# Redesigning a minibinder for a TetR family regulator

The starting design is a helical minibinder of 66 residues, set against a TetR family transcriptional regulator from Arcobacteraceae.

Target sequence (possibly one domain of the protein): MRKEDWMDSSLKLVSKHGVDILKIDSLCKKLKVTKGSFYHHFKSHKIFIEEILEYWYKTFTMDIIEKSKQFENNPLKQMELLNNTIYSKDLNIEIEFRAWGLRNELVLPYMEKIDKERILILRNIQDKLNPNLDEKINEEMTLLIYCKFLGTLFIQPRLSSTRNKELDDFLLNLVLSSK

Starting binder: MFERLRRRMRRFGLDEDEPLGSFARQVSKALIERHYGPRYYRLARRYLDEHPTASLRELVAFLERQ

A model of the two together, with the target as the first chain:
Amino acid sequence: MRKEDWMDSSLKLVSKHGVDILKIDSLCKKLKVTKGSFYHHFKSHKIFIEEILEYWYKTFTMDIIEKSKQFENNPLKQMELLNNTIYSKDLNIEIEFRAWGLRNELVLPYMEKIDKERILILRNIQDKLNPNLDEKINEEMTLLIYCKFLGTLFIQPRLSSTRNKELDDFLLNLVLSSK
Amino acid sequence: MFERLRRRMRRFGLDEDEPLGSFARQVSKALIERHYGPRYYRLARRYLDEHPTASLRELVAFLERQ
């Protein structure tokens, strides 16, 4: 089992069982592997946790942003790629790690890195969509767009696909009509 | 009749003959409402929901007939 397979399998387990499944005994039991196999790949449990947090940062944020640069001159396609890719991810993983970050000092800096990078790319795209918009208004609208995404992760019951589209249409209309 | 929409979408790099992607559809609907009002927004929304491969040119042609 390669290290990347360990990361992917662990993320799937987090989605189903929450972050407590990442304890070494629980993880090895669920994956049907030995602790010896675990330590072949990871020097310690702490190193594993740091590596899975880095894997979350990479796969849910930085890889997506990097891929979107192929559309640097087409903000419509750039935004579509970002949206399609993030919504294809298992967002339960996002929810579990973000909730964990509110109570874990090791996790919180990864949340902060992720939020910084996501706001930055959204701001860049917003600048292209509305180049004449007041810079302060653009900044505020960018943050509201991101807050809307985060909010939908935690609203219960989860909003339907149709309702999410309606909110996106409403917010986009406000953004594109701003002076 | 819909030249403001067409011009702005072209500035974003849109080919008017390609199928509108999901974000381009959202931007089109927002610009339609802003410049042409809620009636045209509702017509565009319905048309796009019923025609998943619609291009901007096809959308505009439909709206011009309404």

The binder's second helix supplies much of the contact. Its Phe23, Ala24 and Val27 gather around the target's Leu76, as does Phe12 from the first helix, while Ala30 and Leu31 reach the target's Leu172 and Leu176, respectively. Around this hydrophobic patch, the binder's Glu18, Lys29 and Arg45 form salt bridges with the target's Lys77, Asp169 and Glu166.

All structures and changes in binding described here are computed, not measured. Each mutant is built on the best design so far and compared with it, and replacements are always in the binder.

1. Leu31Phe enlarges a second-helix residue that rests against the target's Leu176. Predicted binding is sharply reduced, and the model cannot place the mutant with confidence. The ring may be too bulky for the space that leucine fills.

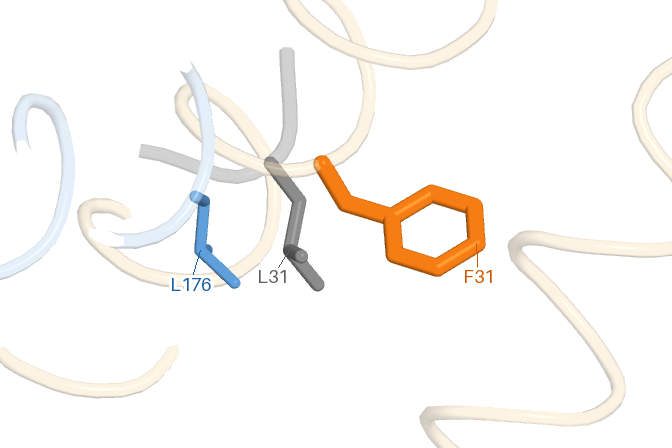
Leu31Phe beside Leu176, with the old side chain in gray, the new one in orange and the target in blue. Dashes in these pictures mark polar contacts in a single prediction; the discussion ignores those that don't recur across predictions.

2. Gly21Ala adds a methyl group in the loop before the second helix, where glycine only grazes the target's Glu80. Predicted binding is essentially unchanged. Alanine lies against Glu80, but the binder's Ala24 loses touch with the target's Leu76, and the small shifts may cancel.

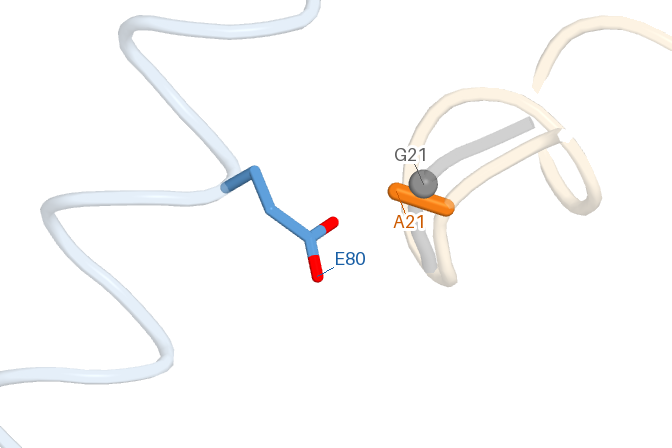
Gly21Ala near the target's Glu80.

3. Phe23Tyr puts a hydroxyl on the ring that nestles among the target's Leu76, Met79, Glu80 and Leu129. The mutant comes out behind in the prediction, with no reliable bound structure. Burying a polar group in this largely nonpolar pocket is probably costly.

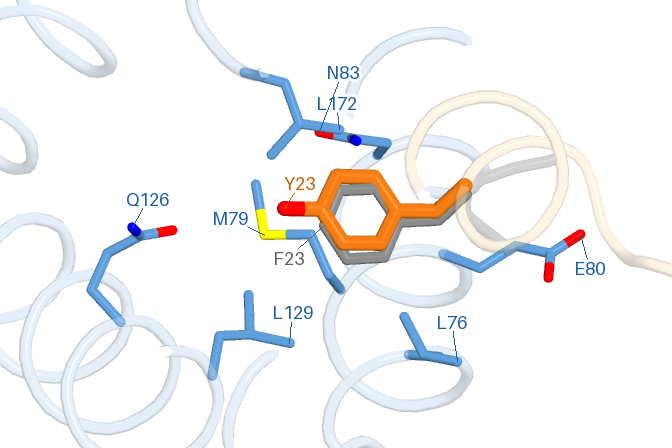
Phe23Tyr among target residues including Leu76, Met79, Glu80 and Leu129.

4. Arg34Gln removes a positive charge close to the target's Lys179. The arginine, late in the second helix, touches the target's Leu176 and Ser177 and hydrogen-bonds to the Leu176 backbone. The mutant ranks about the same. Glutamine keeps the hydrogen bond and the Ser177 contact, and any relief from repulsion may be offset by lost packing against Leu176.

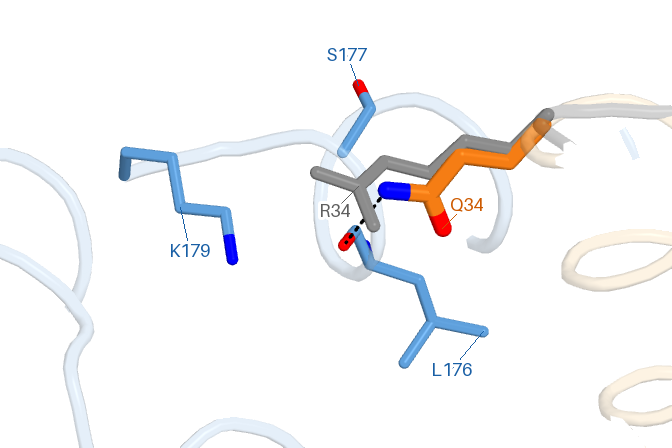
Arg34Gln with the target's Leu176, Ser177 and Lys179.

5. Lys29Glu reverses the charge of a second-helix residue paired with the target's Asp169. Predicted affinity decreases, and the binder's placement becomes uncertain. The likely cause is that a salt bridge gives way to repulsion between two acids.

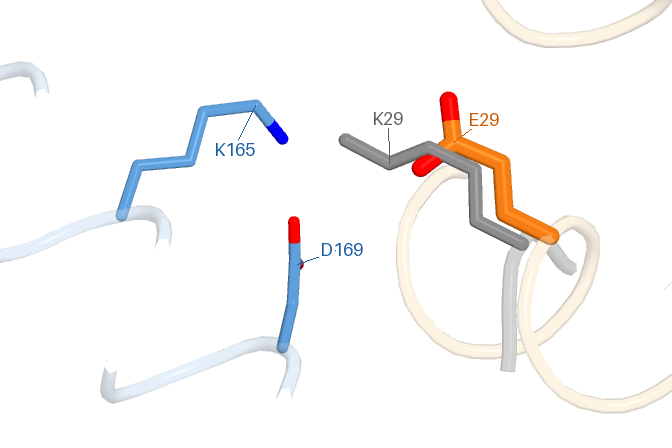
Lys29Glu near the target's Lys165 and Asp169.

6. Arg45His shortens a third-helix residue that forms a salt bridge with the target's Glu166. Predicted binding holds level. Histidine makes no lasting contact with the target, suggesting that this outlying bridge contributes little.

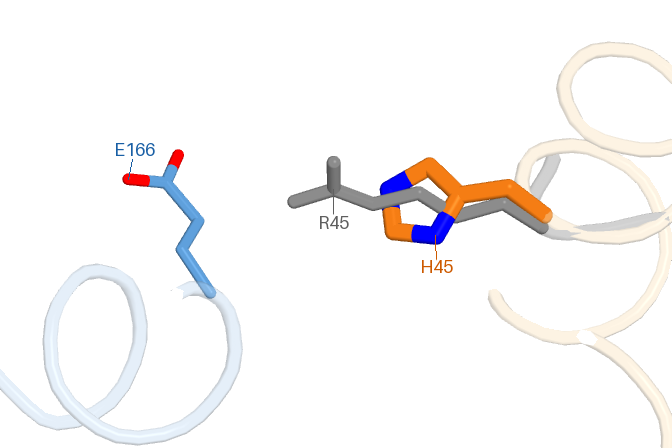
Arg45His and the target's Glu166.

7. Gln26Met and Tyr41Arg arrive together. The glutamine, in the second helix, only brushes the target's Asp168, Asp169 and Leu172, while the tyrosine, in the third, hydrogen-bonds to Asp169. Predicted binding is improved, and both replacements are kept. Methionine lies along the target's Lys165, Asp168 and Asp169, while arginine forms a salt bridge with Asp169 and a hydrogen bond with the target's Asn173. Closer packing and better charge pairing could each help, but their shares cannot be separated.

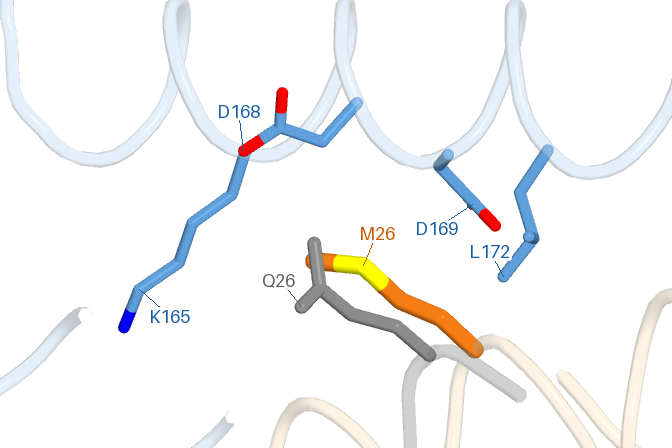
Gln26Met with the target's Lys165, Asp168, Asp169 and Leu172.

8. Arg65Ala trims a fourth-helix residue that has no persistent contact with the target. Predicted affinity stays about where it was. Alanine makes no such contact either, as expected away from the interface.

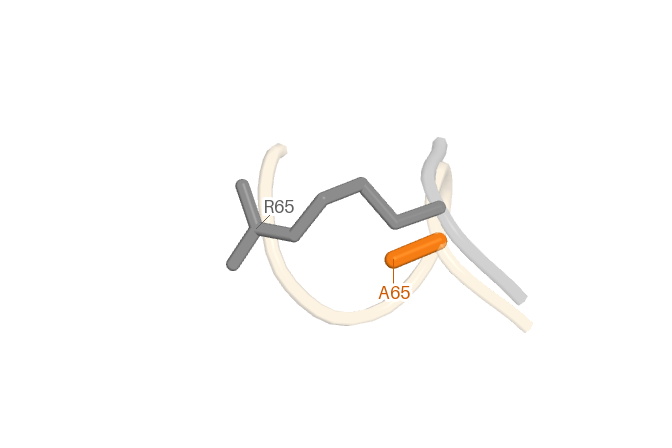
Arg65Ala, with no target residue close enough to draw.

9. Glu33Gln neutralizes a second-helix residue that hydrogen-bonds to the target's Asn173. The mutant comes out ahead in the prediction and becomes the best design so far. Glutamine rests against the target's Ser177 instead, and the binder's Arg34 loses its hydrogen bond to the target's Leu176 backbone. These contacts do not explain the gain, though shedding a negative charge may suit a target helix that carries several acids.

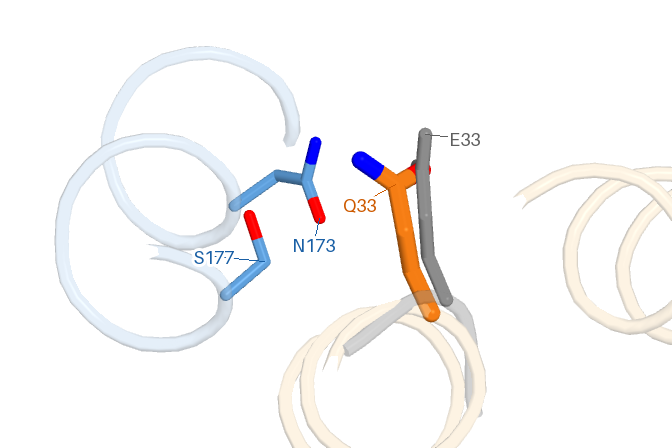
Glu33Gln with the target's Asn173 and Ser177.

10. Leu14Ala shrinks a residue in the first loop that touches the target's Leu76, and Arg34Lys alters one that now contacts the target's Ser177, Lys179 and the Ser178 backbone. Predicted binding is unchanged, and neither is adopted. Alanine only skims the target's Asn74 and Leu76, and lysine retains just Ser177. Either the lost contacts matter little or the two effects offset each other.

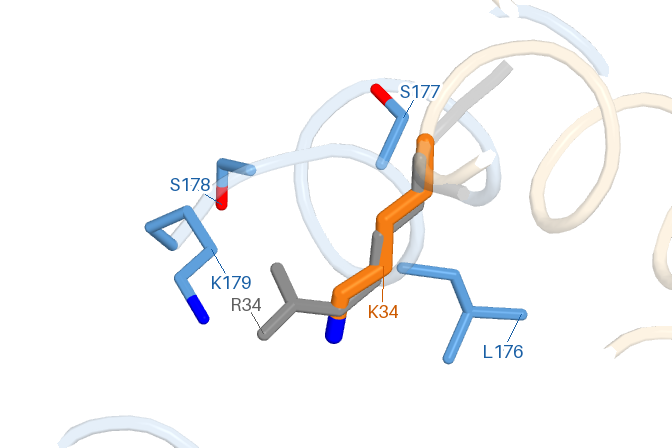
Arg34Lys beside the target's Leu176, Ser177, Ser178 and Lys179.

11. This mutant combines Phe12Leu, Gly21Leu and Ser22Pro. Phe12 sits against the target's Pro75, Leu76 and Leu129, Gly21 is at the fringe of the target's Glu80, and Ser22 hydrogen-bonds to Glu80 through its backbone. Predicted affinity increases, and all three carry forward. Leu12 keeps the same partners, while Leu21 and Pro22 both press against Glu80, although that hydrogen bond and the binder's Ala24 contact with Leu76 disappear. Proline may steady the start of the second helix and Leu21 may add useful surface, but no single replacement can take the credit.

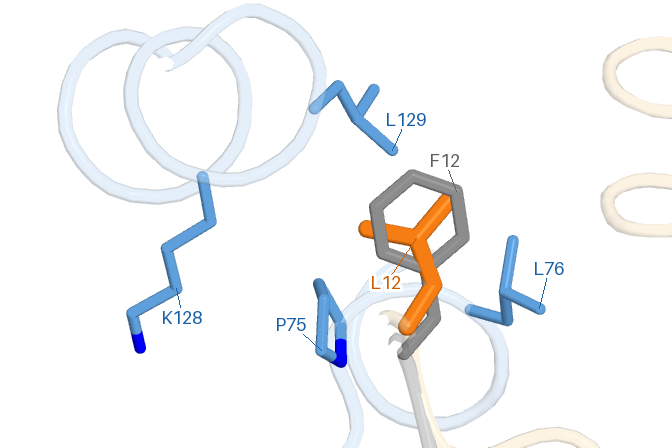
Phe12Leu with the target's Pro75, Leu76, Lys128 and Leu129.

12. Gly13Tyr, Leu14Tyr and Leu21Lys all fall in loop positions. The backbone of Gly13 hydrogen-bonds to the target's Asn74, and the two leucines touch the target's Leu76 and Glu80, respectively. The mutant ranks far worse, with no dependable model of the complex. Adjacent tyrosines could crowd the loop, and glycine may allow a turn that other residues resist, but the lysine could also contribute.

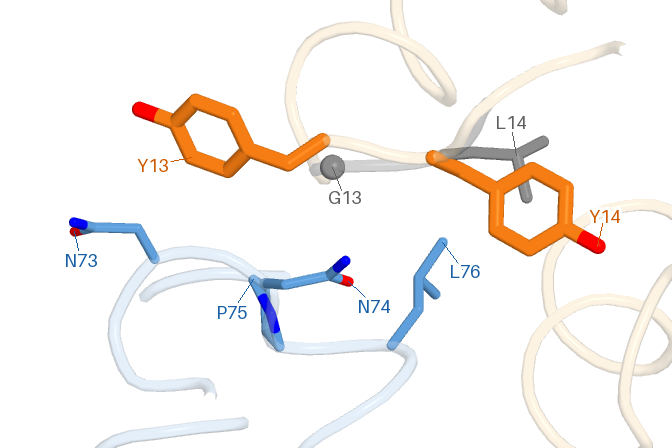
Gly13Tyr and Leu14Tyr, laid onto the earlier design's pose near the target's Asn73, Asn74, Pro75 and Leu76.

13. Next come Leu12Pro, Lys29Phe and Arg34Lys. Leu12 meets the target's Pro75, Leu76 and Leu129, Lys29 pairs with its Asp169, and Arg34 reaches its Leu176, Ser177 and Ser178. Predicted affinity decreases steeply, and no convincing placement emerges. Proline may distort the end of the first helix, and phenylalanine cannot form the salt bridge. Both are likelier culprits than Arg34Lys, which was tolerated in mutant 10.

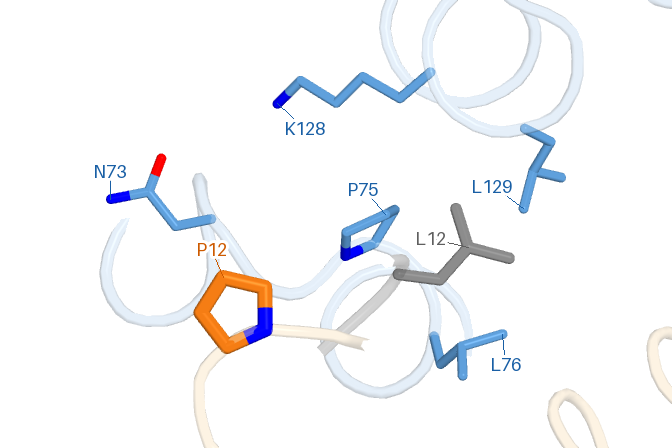
Leu12Pro, laid onto the earlier design's pose among target residues including Pro75, Leu76 and Leu129.

14. Phe23Tyr is now joined by Val27Ser and Arg41Leu. Phe23 fills the pocket lined by the target's Leu76, Met79, Leu129 and Leu172, Val27 spans its Leu76 and Leu176, and Arg41 engages its Asp169 and Asn173. The mutant falls far behind in the prediction, and its bound arrangement is unresolved. It plausibly suffers from both hydroxyls in the hydrophobic patch and a lost salt bridge, though only Phe23Tyr has been tested alone.

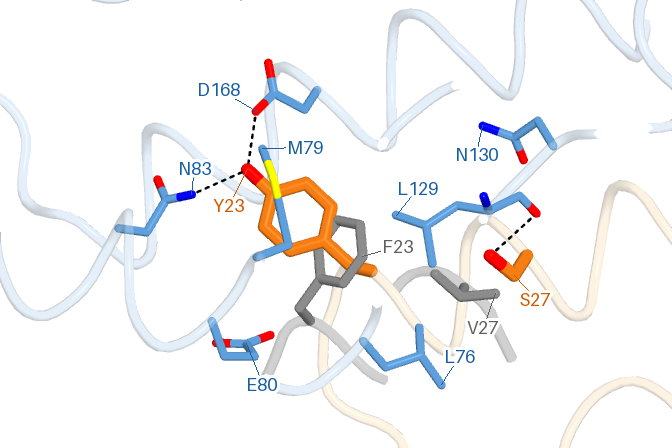
Phe23Tyr and Val27Ser with target residues including Leu76, Met79, Glu80 and Leu129.

15. Leu14Ala is made by itself, cutting back the loop side chain that leans on the target's Leu76. Predicted binding is improved, and the replacement stays. Alanine hardly reaches Leu76, but the binder's Leu12 gains a backbone-to-backbone hydrogen bond with it, and Ala24 regains its contact. The smaller residue seems to let its neighbors settle closer. Mutant 10 may have differed because it included Arg34Lys or because it still had Phe12, Gly21 and Ser22.

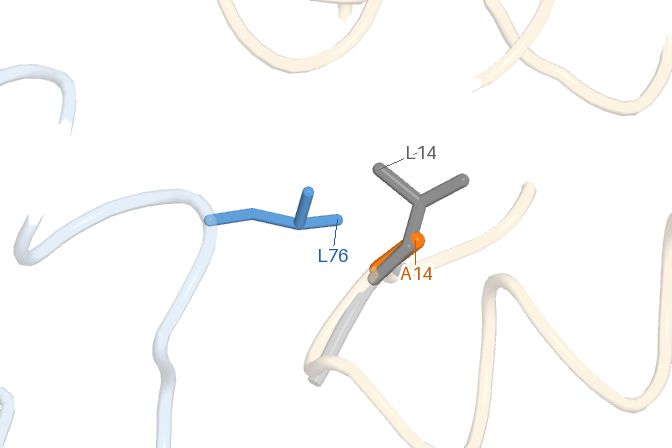
Leu14Ala beside the target's Leu76.

16. Arg34Tyr substitutes a ring for the long side chain lying across the target's Leu176, Ser177 and Lys179. The mutant ranks worse and is set aside. Tyrosine keeps Ser177 and Lys179 but loses Leu176. Glutamine also gave up that packing without penalty, so the rigid ring may simply fit this edge less well than a flexible chain.

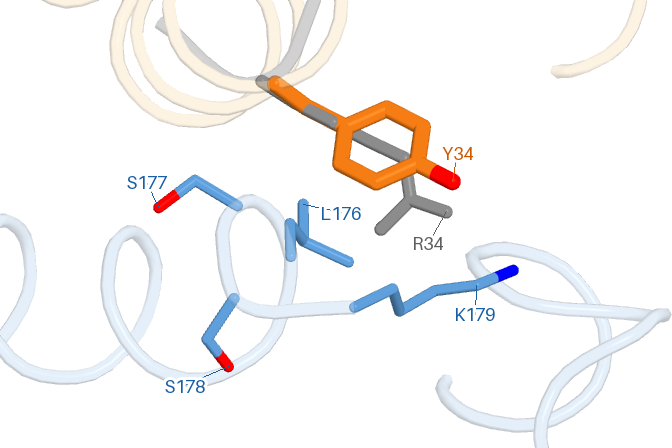
Arg34Tyr with the target's Leu176, Ser177, Ser178 and Lys179.

The best design overall is mutant 15, carrying Phe12Leu, Leu14Ala, Gly21Leu, Ser22Pro, Gln26Met, Glu33Gln and Tyr41Arg. It ranks far better than the start, and its interface is predicted with confidence.

Final binder: MFERLRRRMRRLGADEDEPLLPFARMVSKALIQRHYGPRYRRLARRYLDEHPTASLRELVAFLERQ

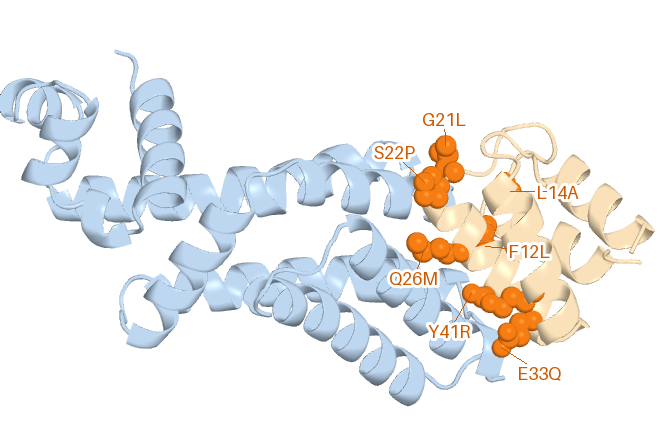
The final complex, with the target in pale blue, the binder in pale orange and the side chains that differ from the start as orange spheres.

Against this target, the predictions favor a snug nonpolar surface over its Leu76, Met79, Leu129 and Leu176, built from the binder's Leu12, Phe23, Ala24, Val27 and Ala30, with leucine retained at 31. They favor positive charge facing the target's Asp169, from Lys29 and Arg41, with Met26 alongside and a neutral glutamine at 33. They also favor a compact Gly13–Ala14 loop, and Leu21 and Pro22 against the target's Glu80, although the support for Gly13, Leu21, Pro22, Met26, Arg41 and the residues at 12 and 27 comes from combined replacements. Binder positions 45 and 65 appear forgiving, and 34 accepts flexible polar side chains.

The clearest things to avoid, by these predictions, are a hydroxyl on the ring at 23, an acid at 29, phenylalanine at 31 and tyrosine at 34. Proline at 12 and bulky rings at 13 and 14 are also suspect.